# Substitutions in a nanobody against a DUF4440 domain-containing protein

The target was a DUF4440 domain-containing protein from Actinomycetes.

Target sequence: MTFTPSDEDITSVLDWFARWDALCAERDLEALADMAMFPVNAVTDGSAESWDRERFLRDFGAALGDGGLELRSTRSPLFLSADLVFVVTDAEFGSGAEAGSMRYGDLLVRKDGRWLYQTMAQGGW

Starting nanobody (both chains numbered sequentially): QVQLQESGGGLVQAGGSLRLSCAASGNTYVGLMMGWYRQAPGKEREFVAAIMLMPFTKYADSVKGRFTISRDNAKNTVYLQMNSLKPEDTAVYYCASKRDTYWGQGTQVTVSS

Co-folded model of the target and the binder:
């Protein structure tokens, strides 16, 4: 049976990402970790690793950097079930000759009524 | 156009640490997808570490747990912190943007026993 998400289901995922993006901009690493289900999977071209909370705080934090860049993100949720959603993000940046784009995916799981970050997937390296 | 400048190489004893920097210019977004490679004498250039658009990192197995890649977006600069250095880490280290599109000139790292 195919699950068909309601407008409320879709909005809950998009609101989750709005909060996630705000916390990234603030570099609130503890709050970001509280939005994750550990271990978090990090998947890229030819590689997959599982990160515990300590590694997430260290490595996600180091990669997040200082200062923000202007990104324009469009999120496309694909519900696999009521409590499991894969989200494709299309991120655009820059303008004119500097314009570029990148696509990545995230898996969220809903546990006890809360969406939690479980897998980050980004290719190209 | 895009220019990459490595710095921070040098001579260090085994067990020591070094921090490499790669400053990018000519494009505000070059630092979004940067990586480090290294080449020892007589060997092919090999991947070391990469940092990607979402703060997502990848490491070669030989450096996991010892090396950390990071970035400072305001300075358009990517760093490679190298801890617990071993003689086999001796190489010229190169930074690159997005899969070999732009390369720096390299910085020598020499680890003595």
């Amino acid at each position: 049976m195919t699950f068909t998400p309601s407008d409320e289901d879709i909005t809950s995922v998009l609101d989750w990402f709005a909060r996630w993006d705000a916390l990234c901009a603030e570099r609130d690493l503890e709050a970001l970790a509280d939005m994750a289900m550990f271990p978090v999977n990090a998947v890229t071209d030819g590689s997959a690793e599982s990160w515990d909370r300590e590694r997430f705080l260290r490595d996600f934090g180091a990669a997040l950097g200082d200062g923000g860049l202007e990104l324009r993100s469009t999120r496309s949720p694909l519900f696999l079930s009521a409590d499991l959603v894969f989200v494709v993000t299309d991120a655009e940046f820059g303008s004119g000759a500097e314009a570029g784009s990148m696509r990545y995916g995230d898996l969220l799981v809903r546990k006890d009524g809360r969406w939690l970050y479980q897998t980050m997937a980004q290719g190209g390296w | 156009q895009v220019q990459l400048q490595e710095s921070g190489g040098g001579l260090v004893q085994a067990g020591g640490s070094l921090r490499l920097s790669c400053a990018a210019s000519g494009n505000t977004y070059v630092g979004l997808m940067m990586g480090w490679y290294r080449q020892a004498p007589g060997k092919e250039r090999e991947f070391v570490a990469a940092i990607m658009l979402m703060p997502f990192t990848k490491y070669a197995d030989s450096v996991k747990g010892r090396f950390t890649i990071s970035r400072d977006n305001a300075k358009n600069t990517v760093y490679l912190q190298m801890n617990s250095l071993k003689p086999e880490d001796t190489a010229v280290y190169y930074c690159a943007s997005k899969r070999d599109t732009y390369w720096g000139q390299g910085t020598q790292v020499t680890v003595s026993s």

All structures and binding outcomes described here were predicted computationally rather than measured.

## CDR1 and the target's Phe93

The first mutant combined L32V in CDR1 with A96G in CDR3 and ranked worse than its parent, the starting design. Leu32 had rested against the target's Leu69 and Phe93, whereas the shorter valine only grazed Leu69. Reduced hydrophobic contact may explain the result, although Gly96 also gave up a faint contact with target Trp125.

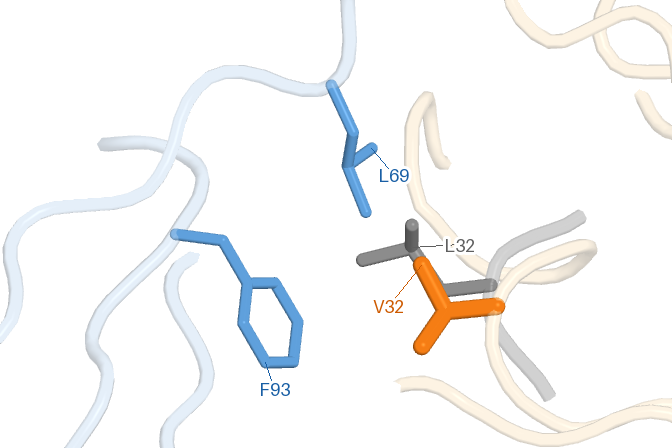
L32V beside target Leu69 and Phe93, with the old side chain gray, the new one orange and target residues blue. Here and below, any dashes link polar atoms that lie close in one sampled model; the text goes by what most predictions agree on, which may be fewer bonds.

Y29L, also in CDR1, was expected to reduce affinity. The tyrosine ring had lain against target Phe93 and Gly94, but leucine found no steady partner, and binder Met33 lost contact with target Met102. Hydrophobicity alone apparently could not replace the ring's reach and flat face.

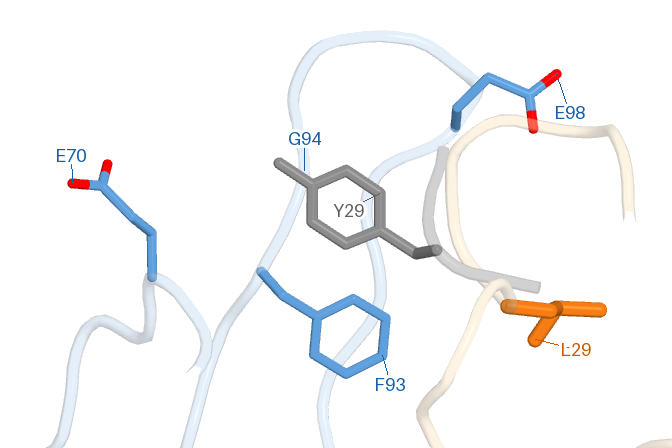
Y29L with target Phe93, Gly94 and Glu98.

## CDR2 and the surrounding loops

The CDR2 pair F56N and T57P was expected to enhance affinity. Phe56 had covered target Ala42, Val43, Thr44, Met120 and Gln122. Asparagine covered less but hydrogen-bonded to the backbones of Val43 and Met120, suggesting that these strands offered polar groups for an amide to satisfy. Pro57 settled against target Ala63 and may have stiffened the loop. The contributions could not be separated, and both substitutions entered the new parent.

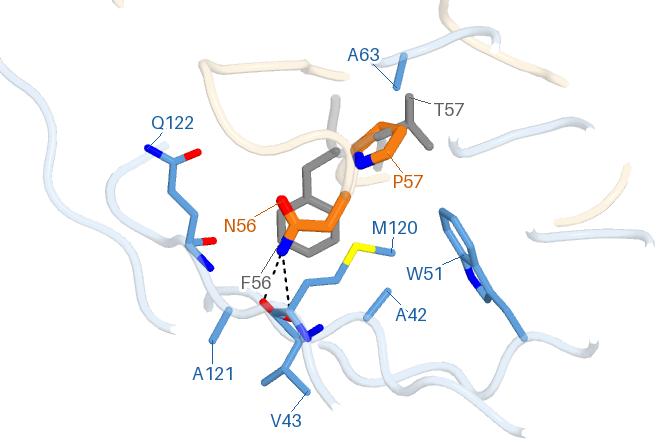
F56N and T57P with target Ala42, Val43, Ala63 and Met120.

A mutant carrying T28N and M33Y in CDR1 and M52H in CDR2 was a poorer predicted binder. Asn28 kept a backbone hydrogen bond to target Glu98, Tyr33 exchanged target Met102 for Phe93, and His52 hydrogen-bonded to target Gln122. However, framework residues Tyr37 and Phe47 both lost their hold on target Trp125, which may have outweighed the gains.

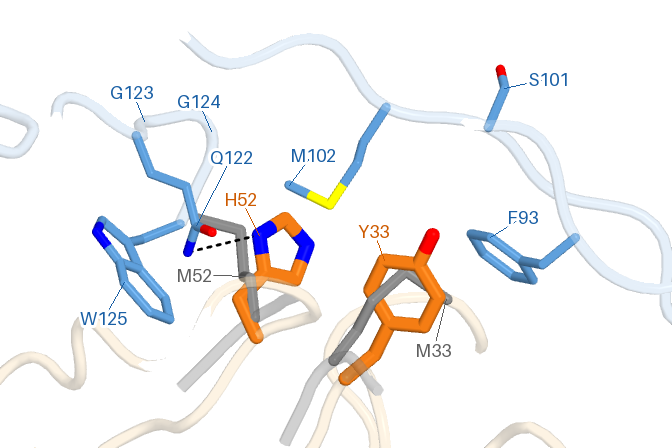
M52H and M33Y near target Phe93, Met102, Gln122 and Trp125.

G35D, at the end of CDR1, was expected to hurt. Like glycine, aspartate made only marginal contact with target Trp125, yet Tyr37 and Phe47 of the binder again disengaged from that residue. Binder Leu53 also lost its backbone hydrogen bond to target Gln122. A charged side chain was probably hard to accommodate beside the tryptophan.

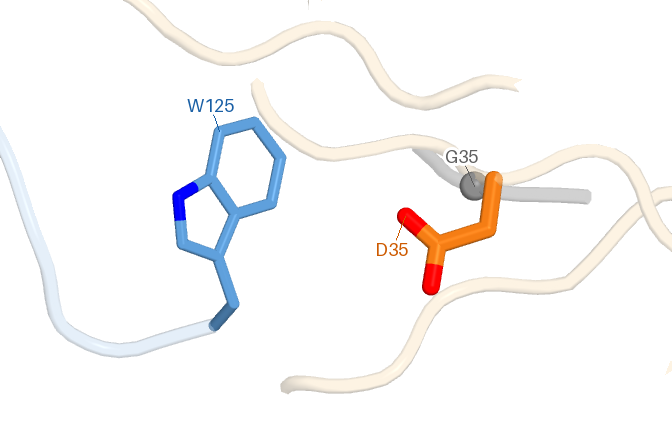
G35D next to target Trp125.

With L32R and M52N, the nanobody was expected to be a weaker binder. Arginine kept none of leucine's contact with target Leu69 and Phe93. Met52 had fitted against target Gln122, Gly123 and Trp125, while asparagine merely brushed Gln122 and Gly123. Either exchange of a hydrophobic side chain for a polar one could have been costly.

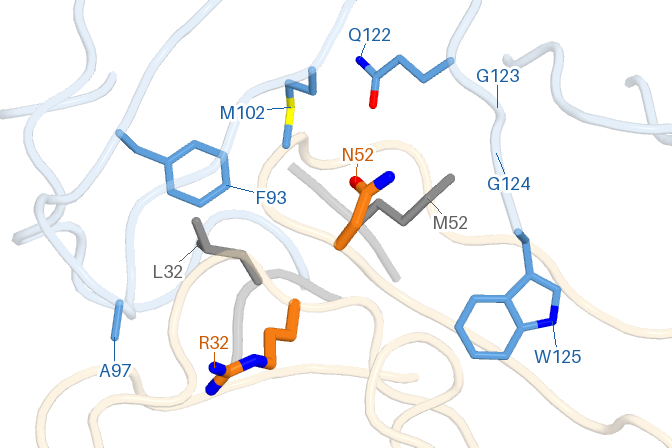
M52N and L32R with target Phe93, Gln122, Gly123 and Trp125.

Combining G26E in CDR1 with N56S gave a far poorer predicted binder. Ser56 still touched target Met120 but lacked the hydrogen bonds to the Val43 and Met120 backbones, plausibly because it was too short to bridge them. Glu26 made no lasting contact, and its charge may have been unwelcome near target Glu98, which glycine had skimmed.

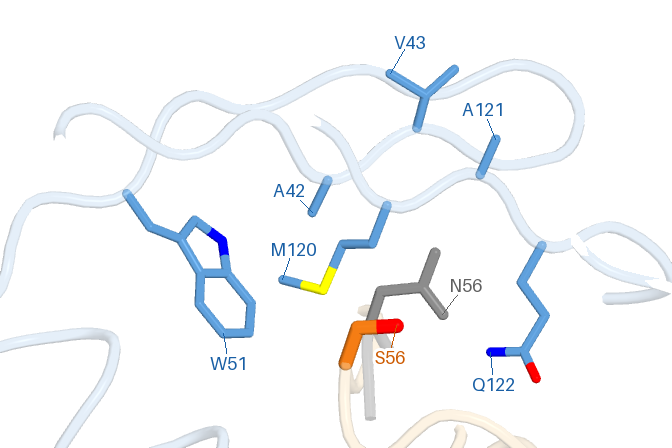
N56S with target Ala42, Val43 and Met120.

The mutant bearing Y29R, G35P and P55Q ranked far worse. It could not be placed reliably on the target, so its contacts offered no explanation. In the parent, Tyr29 had met target Phe93 and Gly94, Gly35 had bordered Trp125, and Pro55 had nestled among Phe60, Ala63 and Leu64. Losing nonpolar contacts or distorting the binder's backbone were both possible causes.

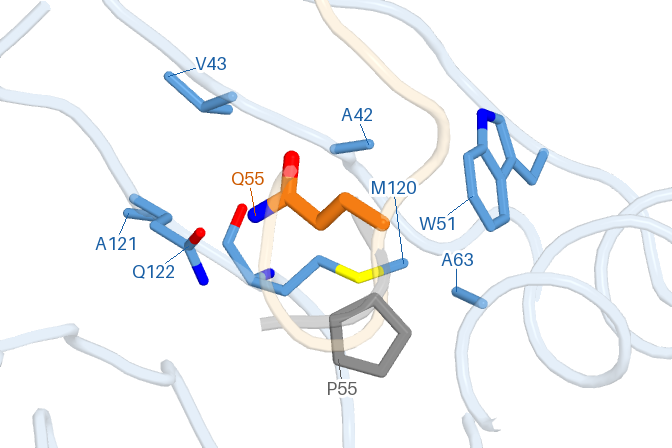
P55Q with target residues including Val43, Ala63 and Met120.

M52T with N56Y was expected to reduce affinity. Thr52 hydrogen-bonded to target Gln122, and Tyr56 to target Asp106 and Tyr117. These gains came without the backbone bonds that Asn56 had made to target Val43 and Met120, and binder Tyr37 lost its bond to target Trp125. The new polar contacts apparently did not compensate.

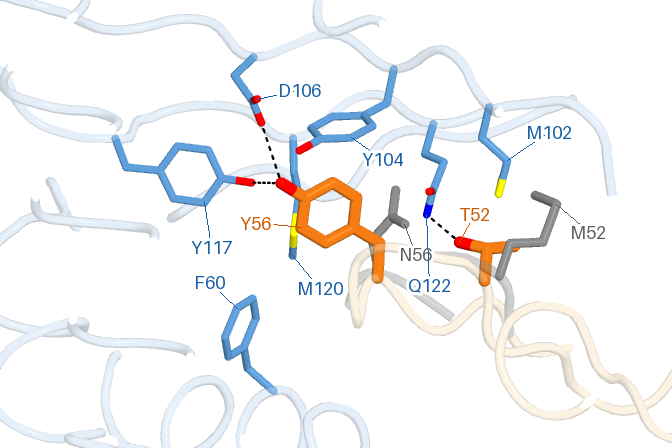
N56Y and M52T with target Asp106, Tyr117, Met120 and Gln122.

## Around the target's Thr44, Trp125 and Glu98

K58F in CDR2 left the ranking about the same and was not retained. Lysine had touched target Thr44 and hydrogen-bonded to the Trp125 backbone, whereas phenylalanine lay against both residues without that bond. Nonpolar contacts elsewhere were both gained and lost, consistent with an even exchange.

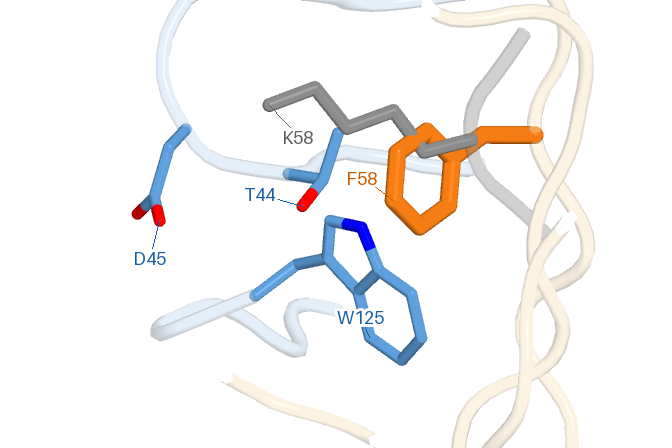
K58F among target Thr44, Asp45 and Trp125.

A50Y, also in CDR2, was expected to help. Tyrosine preserved alanine's contact with target Trp125 and added a hydrogen bond to target Thr44. Binder Lys58 gained a bond to the target's Asp45 backbone and Arg99 to its Trp125 backbone, although binder Phe47 lost touch with the tryptophan. A ring tipped with a hydroxyl seemed to suit this partly aromatic, partly polar site, and the mutant became the parent.

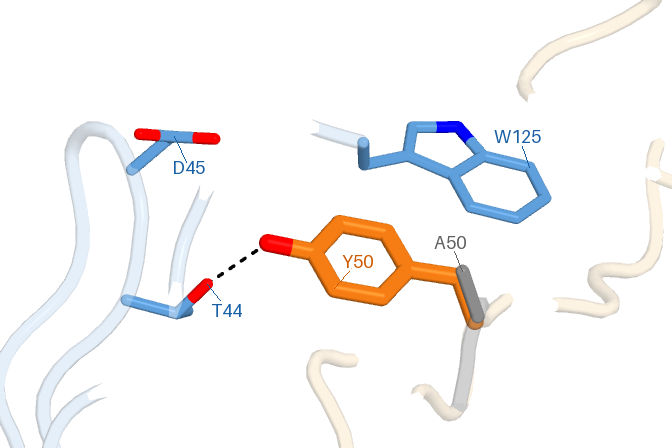
A50Y among target Thr44, Asp45 and Trp125.

Predicted affinity was essentially unchanged by T28R in CDR1, which was set aside. Arginine kept the backbone hydrogen bond to target Glu98 but lost threonine's additional bond to it. Despite the opposite charges, no salt bridge formed.

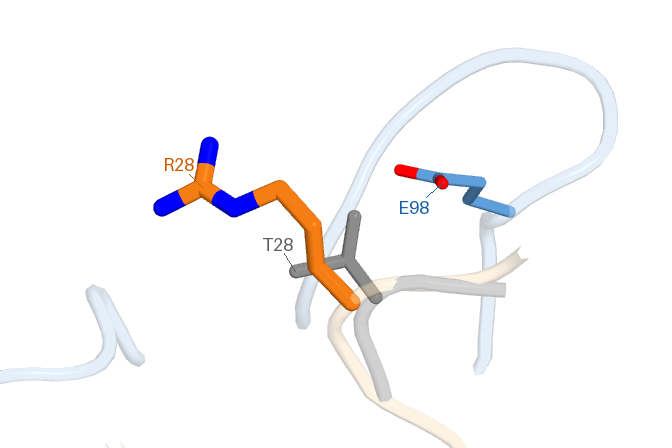
T28R beside target Glu98.

## CDR2, CDR3 and the target's strands

M54Q and Y59L in CDR2, together with R99N in CDR3, produced a better predicted binder. Gln54 retained methionine's contacts with target Tyr104, Met120 and Gln122, and added hydrogen bonds to Asp106 and the backbones of Gly105 and Ala121. Position 59 had no steady contact before or after, and Asn99 relinquished target Trp125. Binder Tyr50 meanwhile shifted its hydrogen bonding from target Thr44 to Asp45. Glutamine, similar in length to methionine but polar at its tip, was the likeliest contributor, though it was not tested alone. All three substitutions were carried forward.

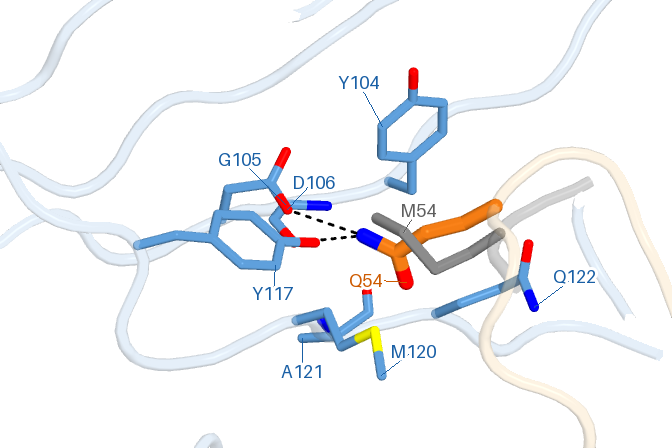
M54Q with target Tyr104, Gly105, Asp106, Ala121 and Gln122.

T28R, this time paired with S97E in CDR3, ranked about level with the parent, and neither substitution was kept. Position 28 stayed at the fringe of target Glu98, and position 97 at the fringe of Trp125. Framework Asn73 lost its bonds to target Asp66 without evident cost.

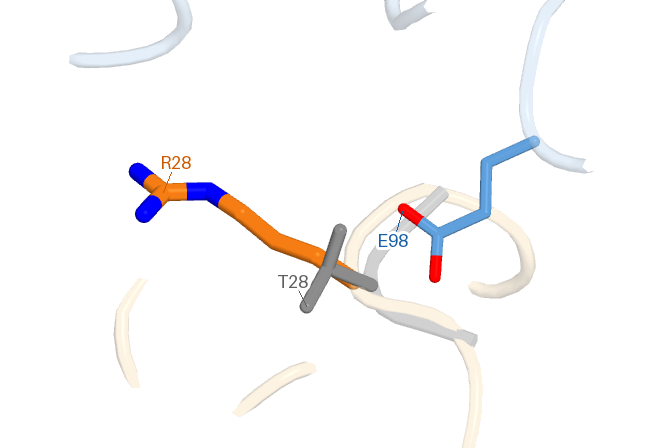
T28R near target Glu98.

The combination of Y50S, I51T and K98Y was expected to be a much weaker binder. Ser50 still touched target Trp125 but no longer bonded to Asp45, and Thr51 lost isoleucine's contact with target Ala63. Tyr98 in CDR3 largely reproduced lysine's contacts with target Gly124 and Trp125. Binder Met52 also withdrew from target Met102, Gly123 and Trp125, suggesting that the smaller side chains had left CDR2 poorly supported.

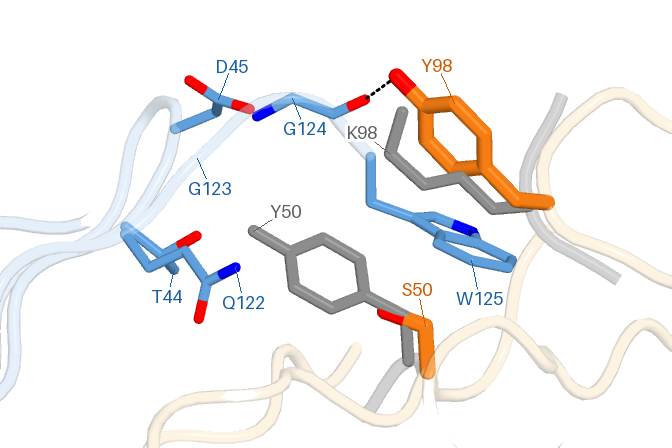
Y50S and K98Y with target Asp45, Gly124 and Trp125.

Q54Y ranked worse. Tyrosine hydrogen-bonded to target Asp106 and Tyr117 but did not reproduce glutamine's bonds to the Gly105 and Ala121 backbones. Framework Asn73 also lost its bond to the target's Leu64 backbone. This single substitution suggested that a flexible amide suited the site better than a rigid ring.

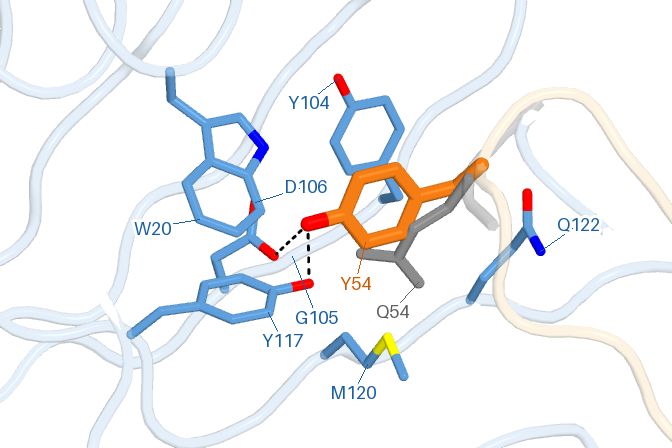
Q54Y with target Tyr104, Gly105, Asp106 and Tyr117.

## The interface as a whole

The best design carried A50Y, M54Q, F56N, T57P, Y59L and R99N. It ranked far better than the starting nanobody, and its interface was predicted with confidence.

Final sequence: QVQLQESGGGLVQAGGSLRLSCAASGNTYVGLMMGWYRQAPGKEREFVAYIMLQPNPKLADSVKGRFTISRDNAKNTVYLQMNSLKPEDTAVYYCASKNDTYWGQGTQVTVSS

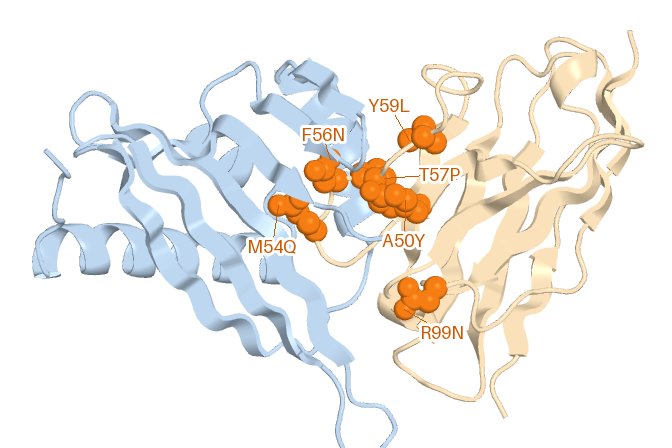
The final complex, with the target pale blue, the binder pale orange and side chains differing from the start as orange spheres.

The predictions favored a CDR2 that combined close packing with hydrogen bonds to the target's backbone. Binder Gln54 supplied an amide for target Gly105, Asp106 and Ala121, and Asn56 another for Val43 and Met120, although Asn56 was only ever changed alongside another residue. Tyrosine at binder position 50 linked target Trp125 to the Thr44 and Asp45 region.

Around this polar center, the preferred designs kept an aromatic Tyr29 and a hydrophobic Leu32 against target Phe93, Met52 against Trp125, and Pro55, Ile51 and Pro57 against the helix bearing Ala63. Binder positions 28, 58 and 97 tolerated the changes tried without predicted benefit.

The predictions argued against aspartate at binder position 35 and against replacing Tyr29 with leucine or Gln54 with tyrosine. Less directly, they disfavored smaller or polar replacements at 32 and 52, and serine at 50 or 56. Every mutant that broke the hydrogen bond between binder Tyr37 and target Trp125 ranked worse, even when it gained contacts elsewhere.